Biochemist: This site on isopentenyl-diphosphate delta-isomerase mixes greasy leucines and methionine with charged side chains and stretches of strand backbone. How does a small helical binder cover the grease while accommodating the polar groups?

The target sequence is MIEHVILVDAHDRELGLMEKMEAHQKGLLHRAFSVFVLNDKKELLLQRRAFDKYHSGGLWTNTCCSHPRKDEDVEAAAHRRLKEEMGFDCELEKVLDFVYRADFSDGLTEHEFDHVFVGYYNGSPQINTQEVAEYKWMPLDEVKRDLQENPDNYTEWFKIIFDRFYSHVKN

The starting 69-residue minibinder is NEEEMILAIFELMYELVEEYGGGDEELLEEIEAYQEYILEQLESGEVSYEELFEFAMNILEYIIEMIQQ

The two are predicted to dock like this:
Amino acid sequence: MIEHVILVDAHDRELGLMEKMEAHQKGLLHRAFSVFVLNDKKELLLQRRAFDKYHSGGLWTNTCCSHPRKDEDVEAAAHRRLKEEMGFDCELEKVLDFVYRADFSDGLTEHEFDHVFVGYYNGSPQINTQEVAEYKWMPLDEVKRDLQENPDNYTEWFKIIFDRFYSHVKN
Amino acid sequence: NEEEMILAIFELMYELVEEYGGGDEELLEEIEAYQEYILEQLESGEVSYEELFEFAMNILEYIIEMIQQ
């Protein structure tokens, strides 16, 4: 099945649908979401992308990120993908949104209107090993330091999004 | 015909950017990317003309707002 993304303008108004790969090849702005799940110890749930993923396989990133489907509310998409990838669901609160762009050496571009959600969960994820290689809980300040010391272990979008997320939660 | 209508909408977009948007090259490239995709979908028949027409009209509205900023 060919996946589509929702193309949007700078105000998150829908323009139309485009095949996911083509949107990334053309660098066109599309709707996306990022989920950050914390536990009672203020640790962030990180996922390691499955090694055979087409893009950024084997790298660490936030709890979950992806795109809504045609006619899918972005919060509903966040709940759906969280369950599909990490094997749990929780209450999600939208805390910010922003536009970012990241160009990659393989010719792909992430250009996203990103809706950022925060959730809280104290259980054990049951990862989908076809999509997620492993997970870990890491204190936010340690994540910030590790990104500075070992940036090549993380996805390019996580580096951008985490700075925005971290700034938001420290205020 | 259907293709001519879509092409006319895109021609209007190019004219608006050139005349009122200062010929913004990044915006022109963006419009070309949308046009290429829409025409491919029209030729394949995988997406209805009505949906592609709405897509083109949404892009036109976006362009008008961009050049008014």

Structural biologist: All structures and outcomes here are computed, not measured by experiment. The binder's second helix sets Tyr34 against target Leu7 and Leu28, and Tyr37 against Met18, Glu19 and Glu22. Its third helix lays Phe55 over target Leu7, Leu15 and Gly16.

Biochemist: What happens to binding when the binder carries V47Q?

Structural biologist: Binding is predicted to improve. Val47, in a binder loop, has no consistent contact, whereas glutamine hydrogen-bonds to the backbone of target Leu17. Its longer, polar side chain probably finds a partner valine cannot use. This variant becomes the running best.

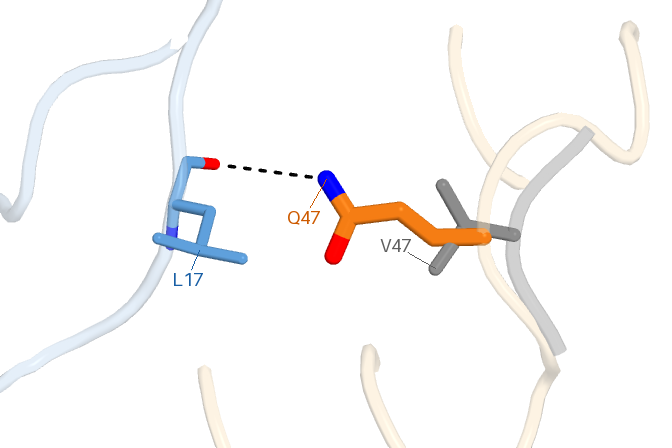
V47Q beside target Leu17, with the old side chain gray, the new one orange and target residues blue. Throughout, dashed lines are the polar contacts of just the one model drawn; the text follows the consensus of the predictions, so the two can differ.

Biochemist: Does Y34L make the binder stickier?

Structural biologist: No, it is modelled as about equally sticky. Tyr34 rests against target Leu7, Leu15 and Leu28, while leucine only grazes Leu7, Met18 and Leu28. Binder Glu36 also loses its salt bridge to target Lys26. These losses cost surprisingly little, but Tyr34 stays.

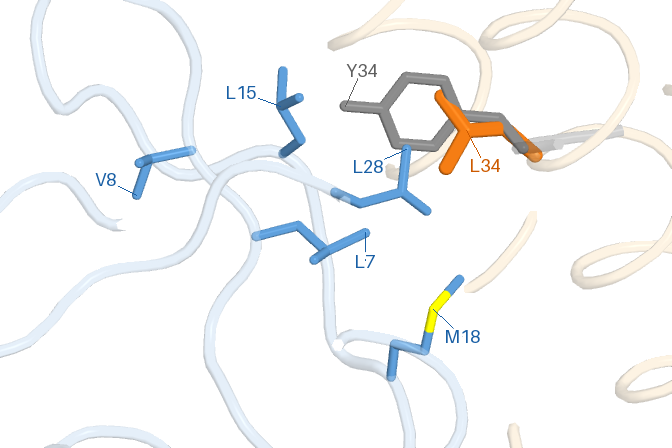
Y34L among target Leu7, Val8, Leu15, Met18 and Leu28.

Biochemist: Do E30W, F55I and E65D together improve binding?

Structural biologist: No, predicted binding is far worse, and the variant cannot be placed reliably. Beforehand, Glu30 brushes target Leu28, Phe55 covers the patch around Gly16, and Glu65 pairs with Arg13. Losing the flat ring may matter, but the three changes cannot be separated. None is kept.

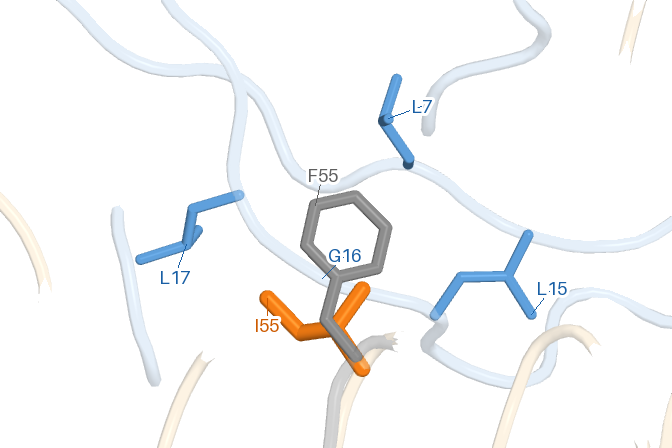
F55I laid onto the earlier design's pose, near target Leu7, Leu15, Gly16 and Leu17.

Biochemist: Do F55W, Y62K and Q69R confer improved recognition?

Structural biologist: No, computed recognition worsens greatly, with no trustworthy binding arrangement. Tryptophan may be too bulky for Phe55's place, lysine removes the ring lying against target Asp9, and arginine replaces a terminal glutamine with no regular contact. Blame is uncertain, and all are dropped.

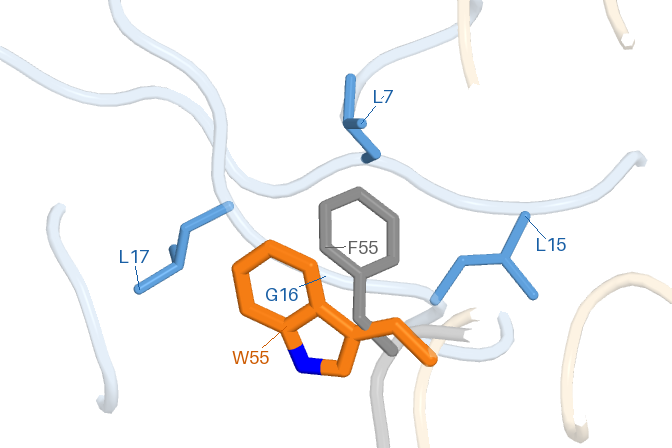
F55W with target Leu7, Leu15, Gly16 and Leu17.

Biochemist: Quick question: does E46L make it bind better?

Structural biologist: No, predicted binding stays about the same. Glu46, in the binder's loop, sits near the similarly negative target Glu19. Leucine removes that charge and makes only glancing contact, suggesting the repulsion is mild. Glu46 remains.

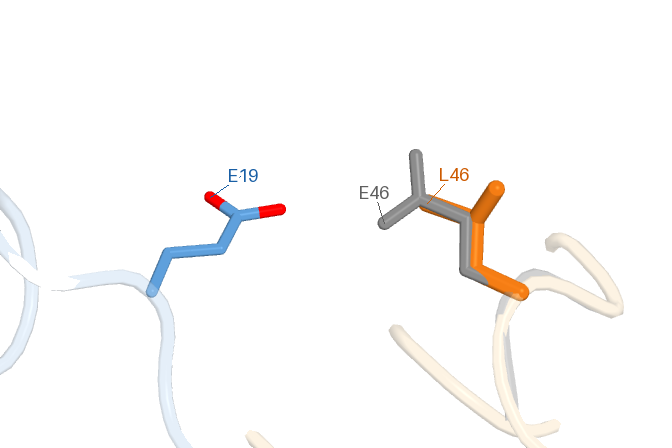
E46L beside target Glu19.

Biochemist: Does I63V undermine what the running best does well?

Structural biologist: No, it keeps pace in the predictions. Neither side chain at this third-helix position consistently meets the target, so losing a methyl group probably goes unnoticed. Ile63 is retained.

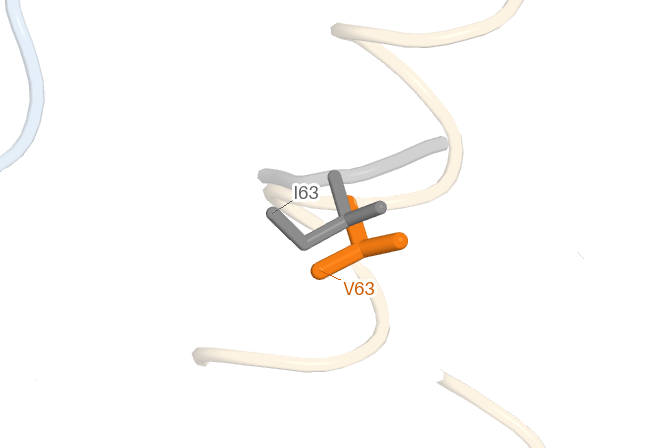
I63V, with no target residue close enough to draw.

Biochemist: What happens with E65R?

Structural biologist: Binding is expected to stay level. Glu65 forms a salt bridge with target Arg13 but lies near negative Asp9. Arginine leans against Arg13, putting positive beside positive. Each residue has mixed electrostatics, which may explain the tie. The change is not adopted.

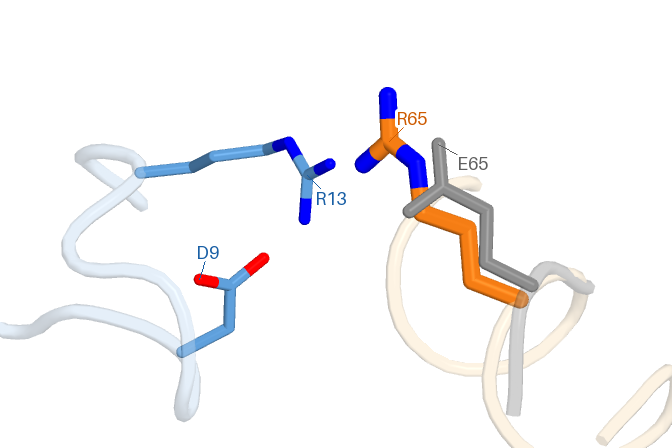
E65R with target Asp9 and Arg13.

Biochemist: Does F55Y make the binder stickier?

Structural biologist: No, it is predicted to be far less sticky, and no dependable complex emerges. The only addition is a hydroxyl on the ring covering target Leu7, Leu15 and Gly16. I infer that this close-fitting, greasy spot lacks room or a hydrogen-bond partner for it. Phe55 stays.

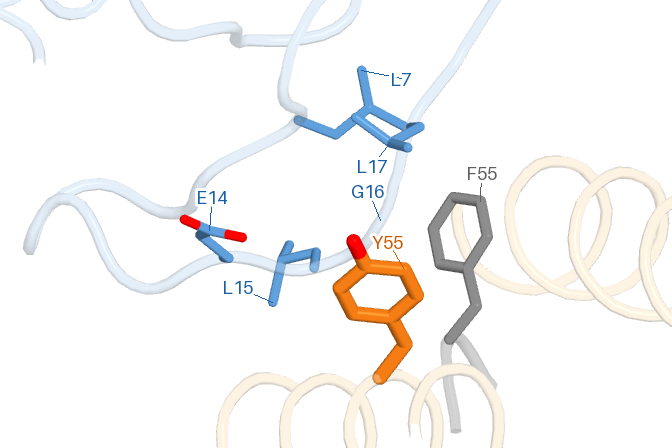
F55Y with target Leu7, Glu14, Leu15, Gly16 and Leu17.

Biochemist: Does A33V improve binding?

Structural biologist: Yes, according to the predictions. Ala33, on the second helix, contacts target Lys26 and Leu28. Valine keeps only Lys26, and binder Glu36 loses its salt bridge to that lysine. Valine may fit the lysine's hydrocarbon stem better, but the contacts don't explain the gain. It joins Gln47 in the running best.

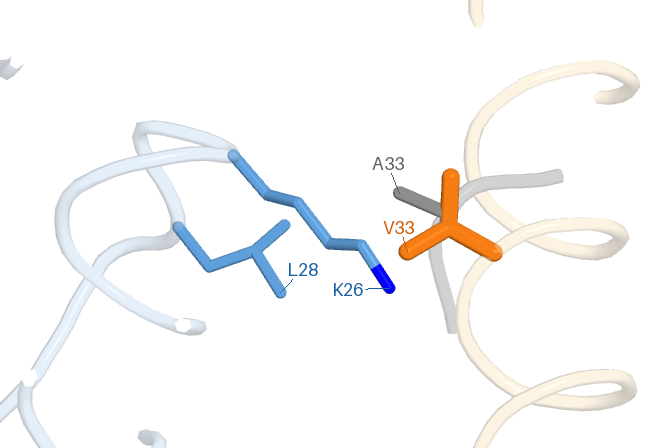
A33V beside target Lys26 and Leu28.

Biochemist: Does E46F confer improved recognition?

Structural biologist: No, modelled recognition is unaffected. Phenylalanine removes the negative charge near target Glu19 and settles against His4 and Glu19. As with leucine, a greasy group seems to earn little on this polar edge, so Glu46 stays.

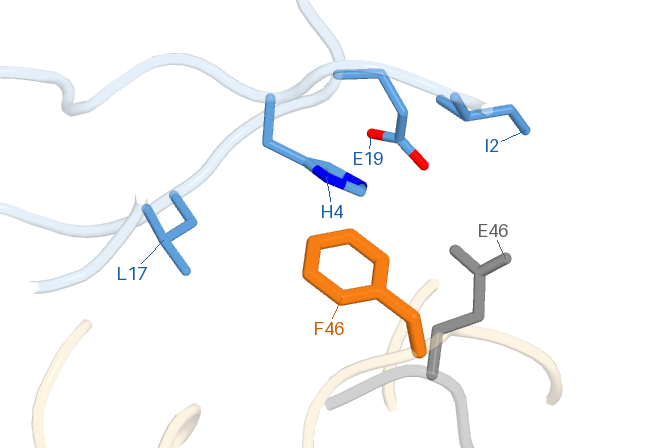
E46F with target Ile2, His4, Leu17 and Glu19.

Biochemist: Do V33I, E54R and F55M make it bind better?

Structural biologist: No, it is predicted to bind worse. Position 33 moves from target Lys26 to Leu28, and Arg54 loses the glutamate's light touch on Leu15. Met55 keeps Gly16 but gives up Leu7 and Leu15. Binder Tyr37 gains contact with target Leu17, including a backbone hydrogen bond. Poorer leucine coverage may outweigh that, though no change is isolated. All are discarded.

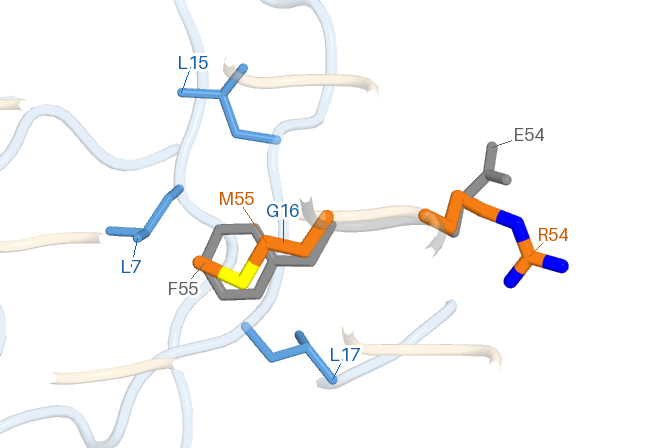
F55M and E54R near target Leu7, Leu15, Gly16 and Leu17.

Biochemist: Do E40Q, E54N and E61P undermine the running best?

Structural biologist: No, the variant's computed binding keeps pace. Gln40 removes a negative charge near target Glu22 without making a contact, and Asn54 skims Leu15 as glutamate does. Position 61 stays clear of the target either way. Proline can strain a helix, so offsetting effects are possible. None carries forward.

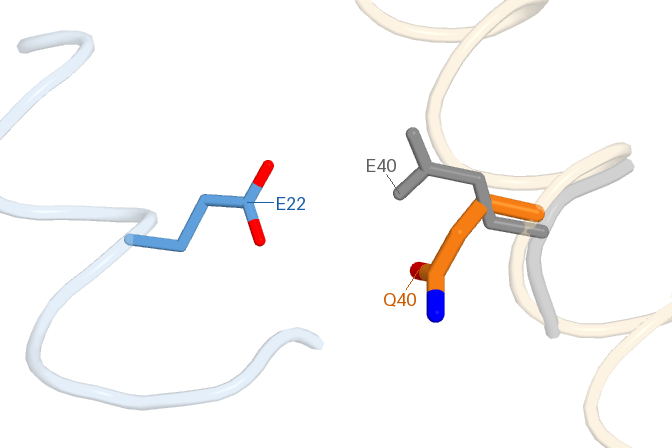
E40Q beside target Glu22.

Biochemist: What happens when the binder carries I59E?

Structural biologist: Predicted binding deteriorates sharply, leaving no credible placement. Ile59, on the third helix, only brushes target Leu15, so lost contact seems an insufficient explanation. Glutamate may put a charge in greasy surroundings or unsettle the binder's own core. Ile59 stays.

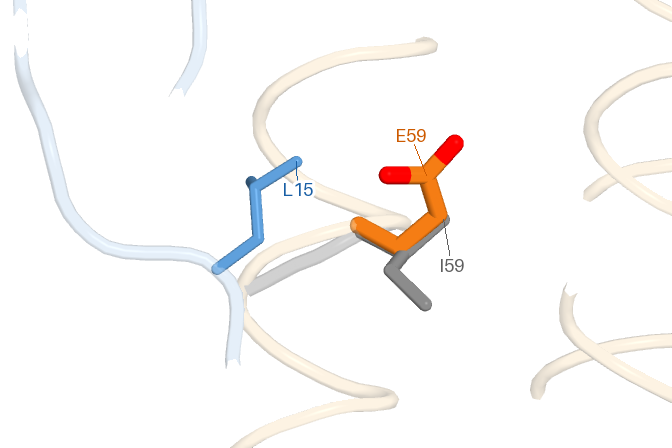
I59E laid onto the earlier design's pose, beside target Leu15.

Biochemist: Do E61Q, Y62M and E65D make the binder stickier?

Structural biologist: Yes, stickier in the predictions. Position 61 still makes no lasting contact, and Met62 lies against target Asp9 and Leu15, as Tyr62 does in the running best. The shorter Asp65 preserves the salt bridge with Arg13 while no longer crowding Asp9. That relief could help, but no change can take sole credit. All three enter the running best.

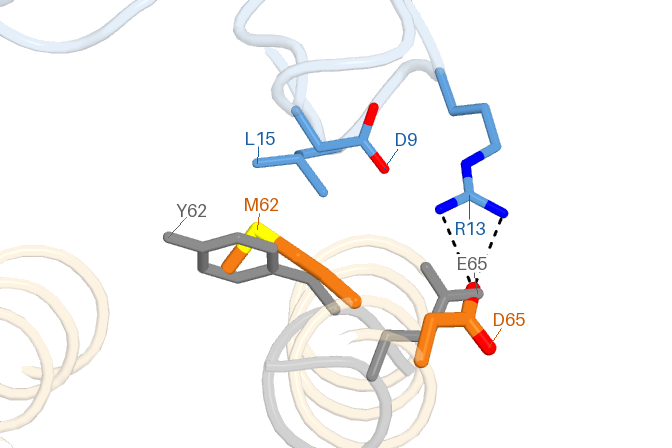
Y62M and E65D with target Asp9, Arg13 and Leu15.

Biochemist: Does Y14F improve binding?

Structural biologist: No, it is predicted to be roughly neutral. Neither ring at this first-helix position engages the target, so the hydroxyl presumably matters little to the interface. Tyr14 remains.

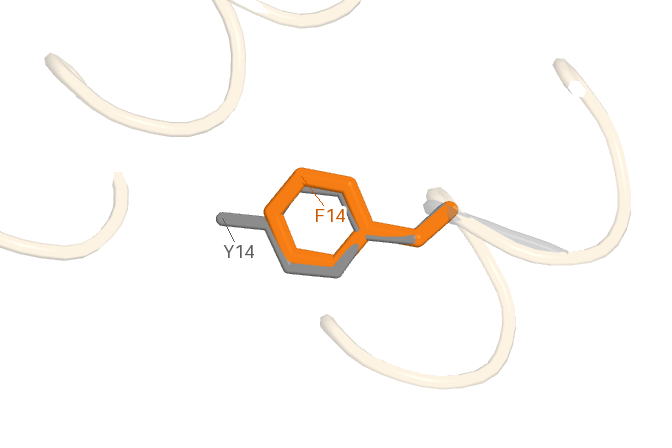
Y14F, with no target residue near enough to show.

Biochemist: Do Y37P, Q41A and E51T confer improved recognition?

Structural biologist: No, predicted recognition worsens greatly. Tyr37 contacts target Met18, Glu19 and Glu22 and hydrogen-bonds to Glu19, whereas proline merely grazes Leu17 and may distort the helix. Ala41 loses a faint contact with Glu19, and Thr51 loses the salt bridge to Lys70.

The binder also shifts. Its Tyr34 and Ile59 settle on target Leu15 and its Phe55 reaches Glu14, but Val33 leaves Lys26 and Tyr34 leaves Leu28. Losing Tyr37 is a plausible cause, though it is not isolated. The changes are not kept.

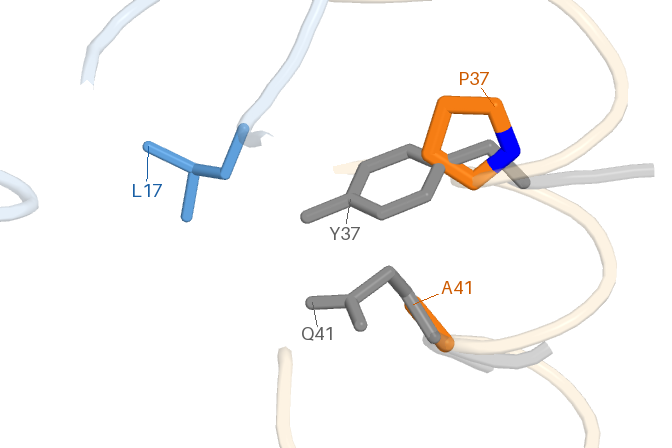
Y37P and Q41A near target Leu17, with the old binder laid onto the new pose.

Biochemist: Which design is best overall?

Structural biologist: The one carrying A33V, V47Q, E61Q, Y62M and E65D. It is predicted to bind far better than the start, with a confidently modelled interface.

Its sequence is NEEEMILAIFELMYELVEEYGGGDEELLEEIEVYQEYILEQLESGEQSYEELFEFAMNILQMIIDMIQQ

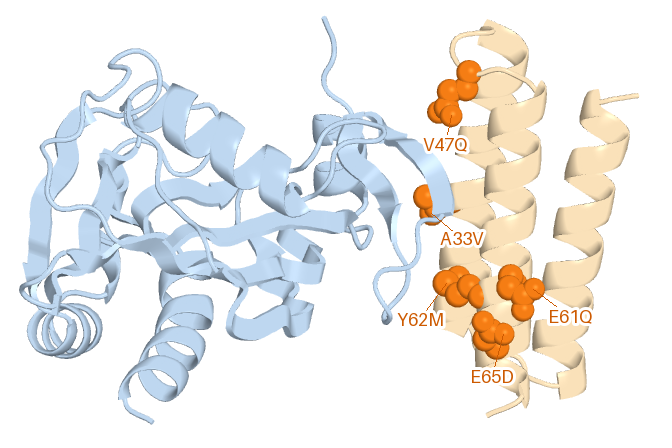
The whole final complex, with the target pale blue, the binder pale orange and side chains differing from the start as orange spheres.

Biochemist: So what does this target want from a binder?

Structural biologist: The predictions favor phenylalanine at binder position 55, over target Leu7, Leu15 and Gly16, with hydrophobic Ile59 nearby. Binder Tyr37 covers target Met18, Glu19 and Glu22, and Tyr34 meets Leu7 and Leu28, though leucine does about as well at 34. Valine is preferred to alanine at 33, beside target Lys26.

Around that center, they favor polar side chains that reach the target's backbone: Gln47 to Leu17, and the unvaried Asn58 to Glu14 and Leu15. Binder Glu51 pairs with target Lys70, while Met62 and Asp65, favored as a set with Gln61, serve the region around target Asp9, Arg13 and Leu15.

Greasy replacements at 46 bring no predicted gain. Avoid a hydroxyl on ring 55 or an acid at 59, and be wary of any other replacement for Phe55 or of proline at 37, all of which appear only in variants predicted to bind worse.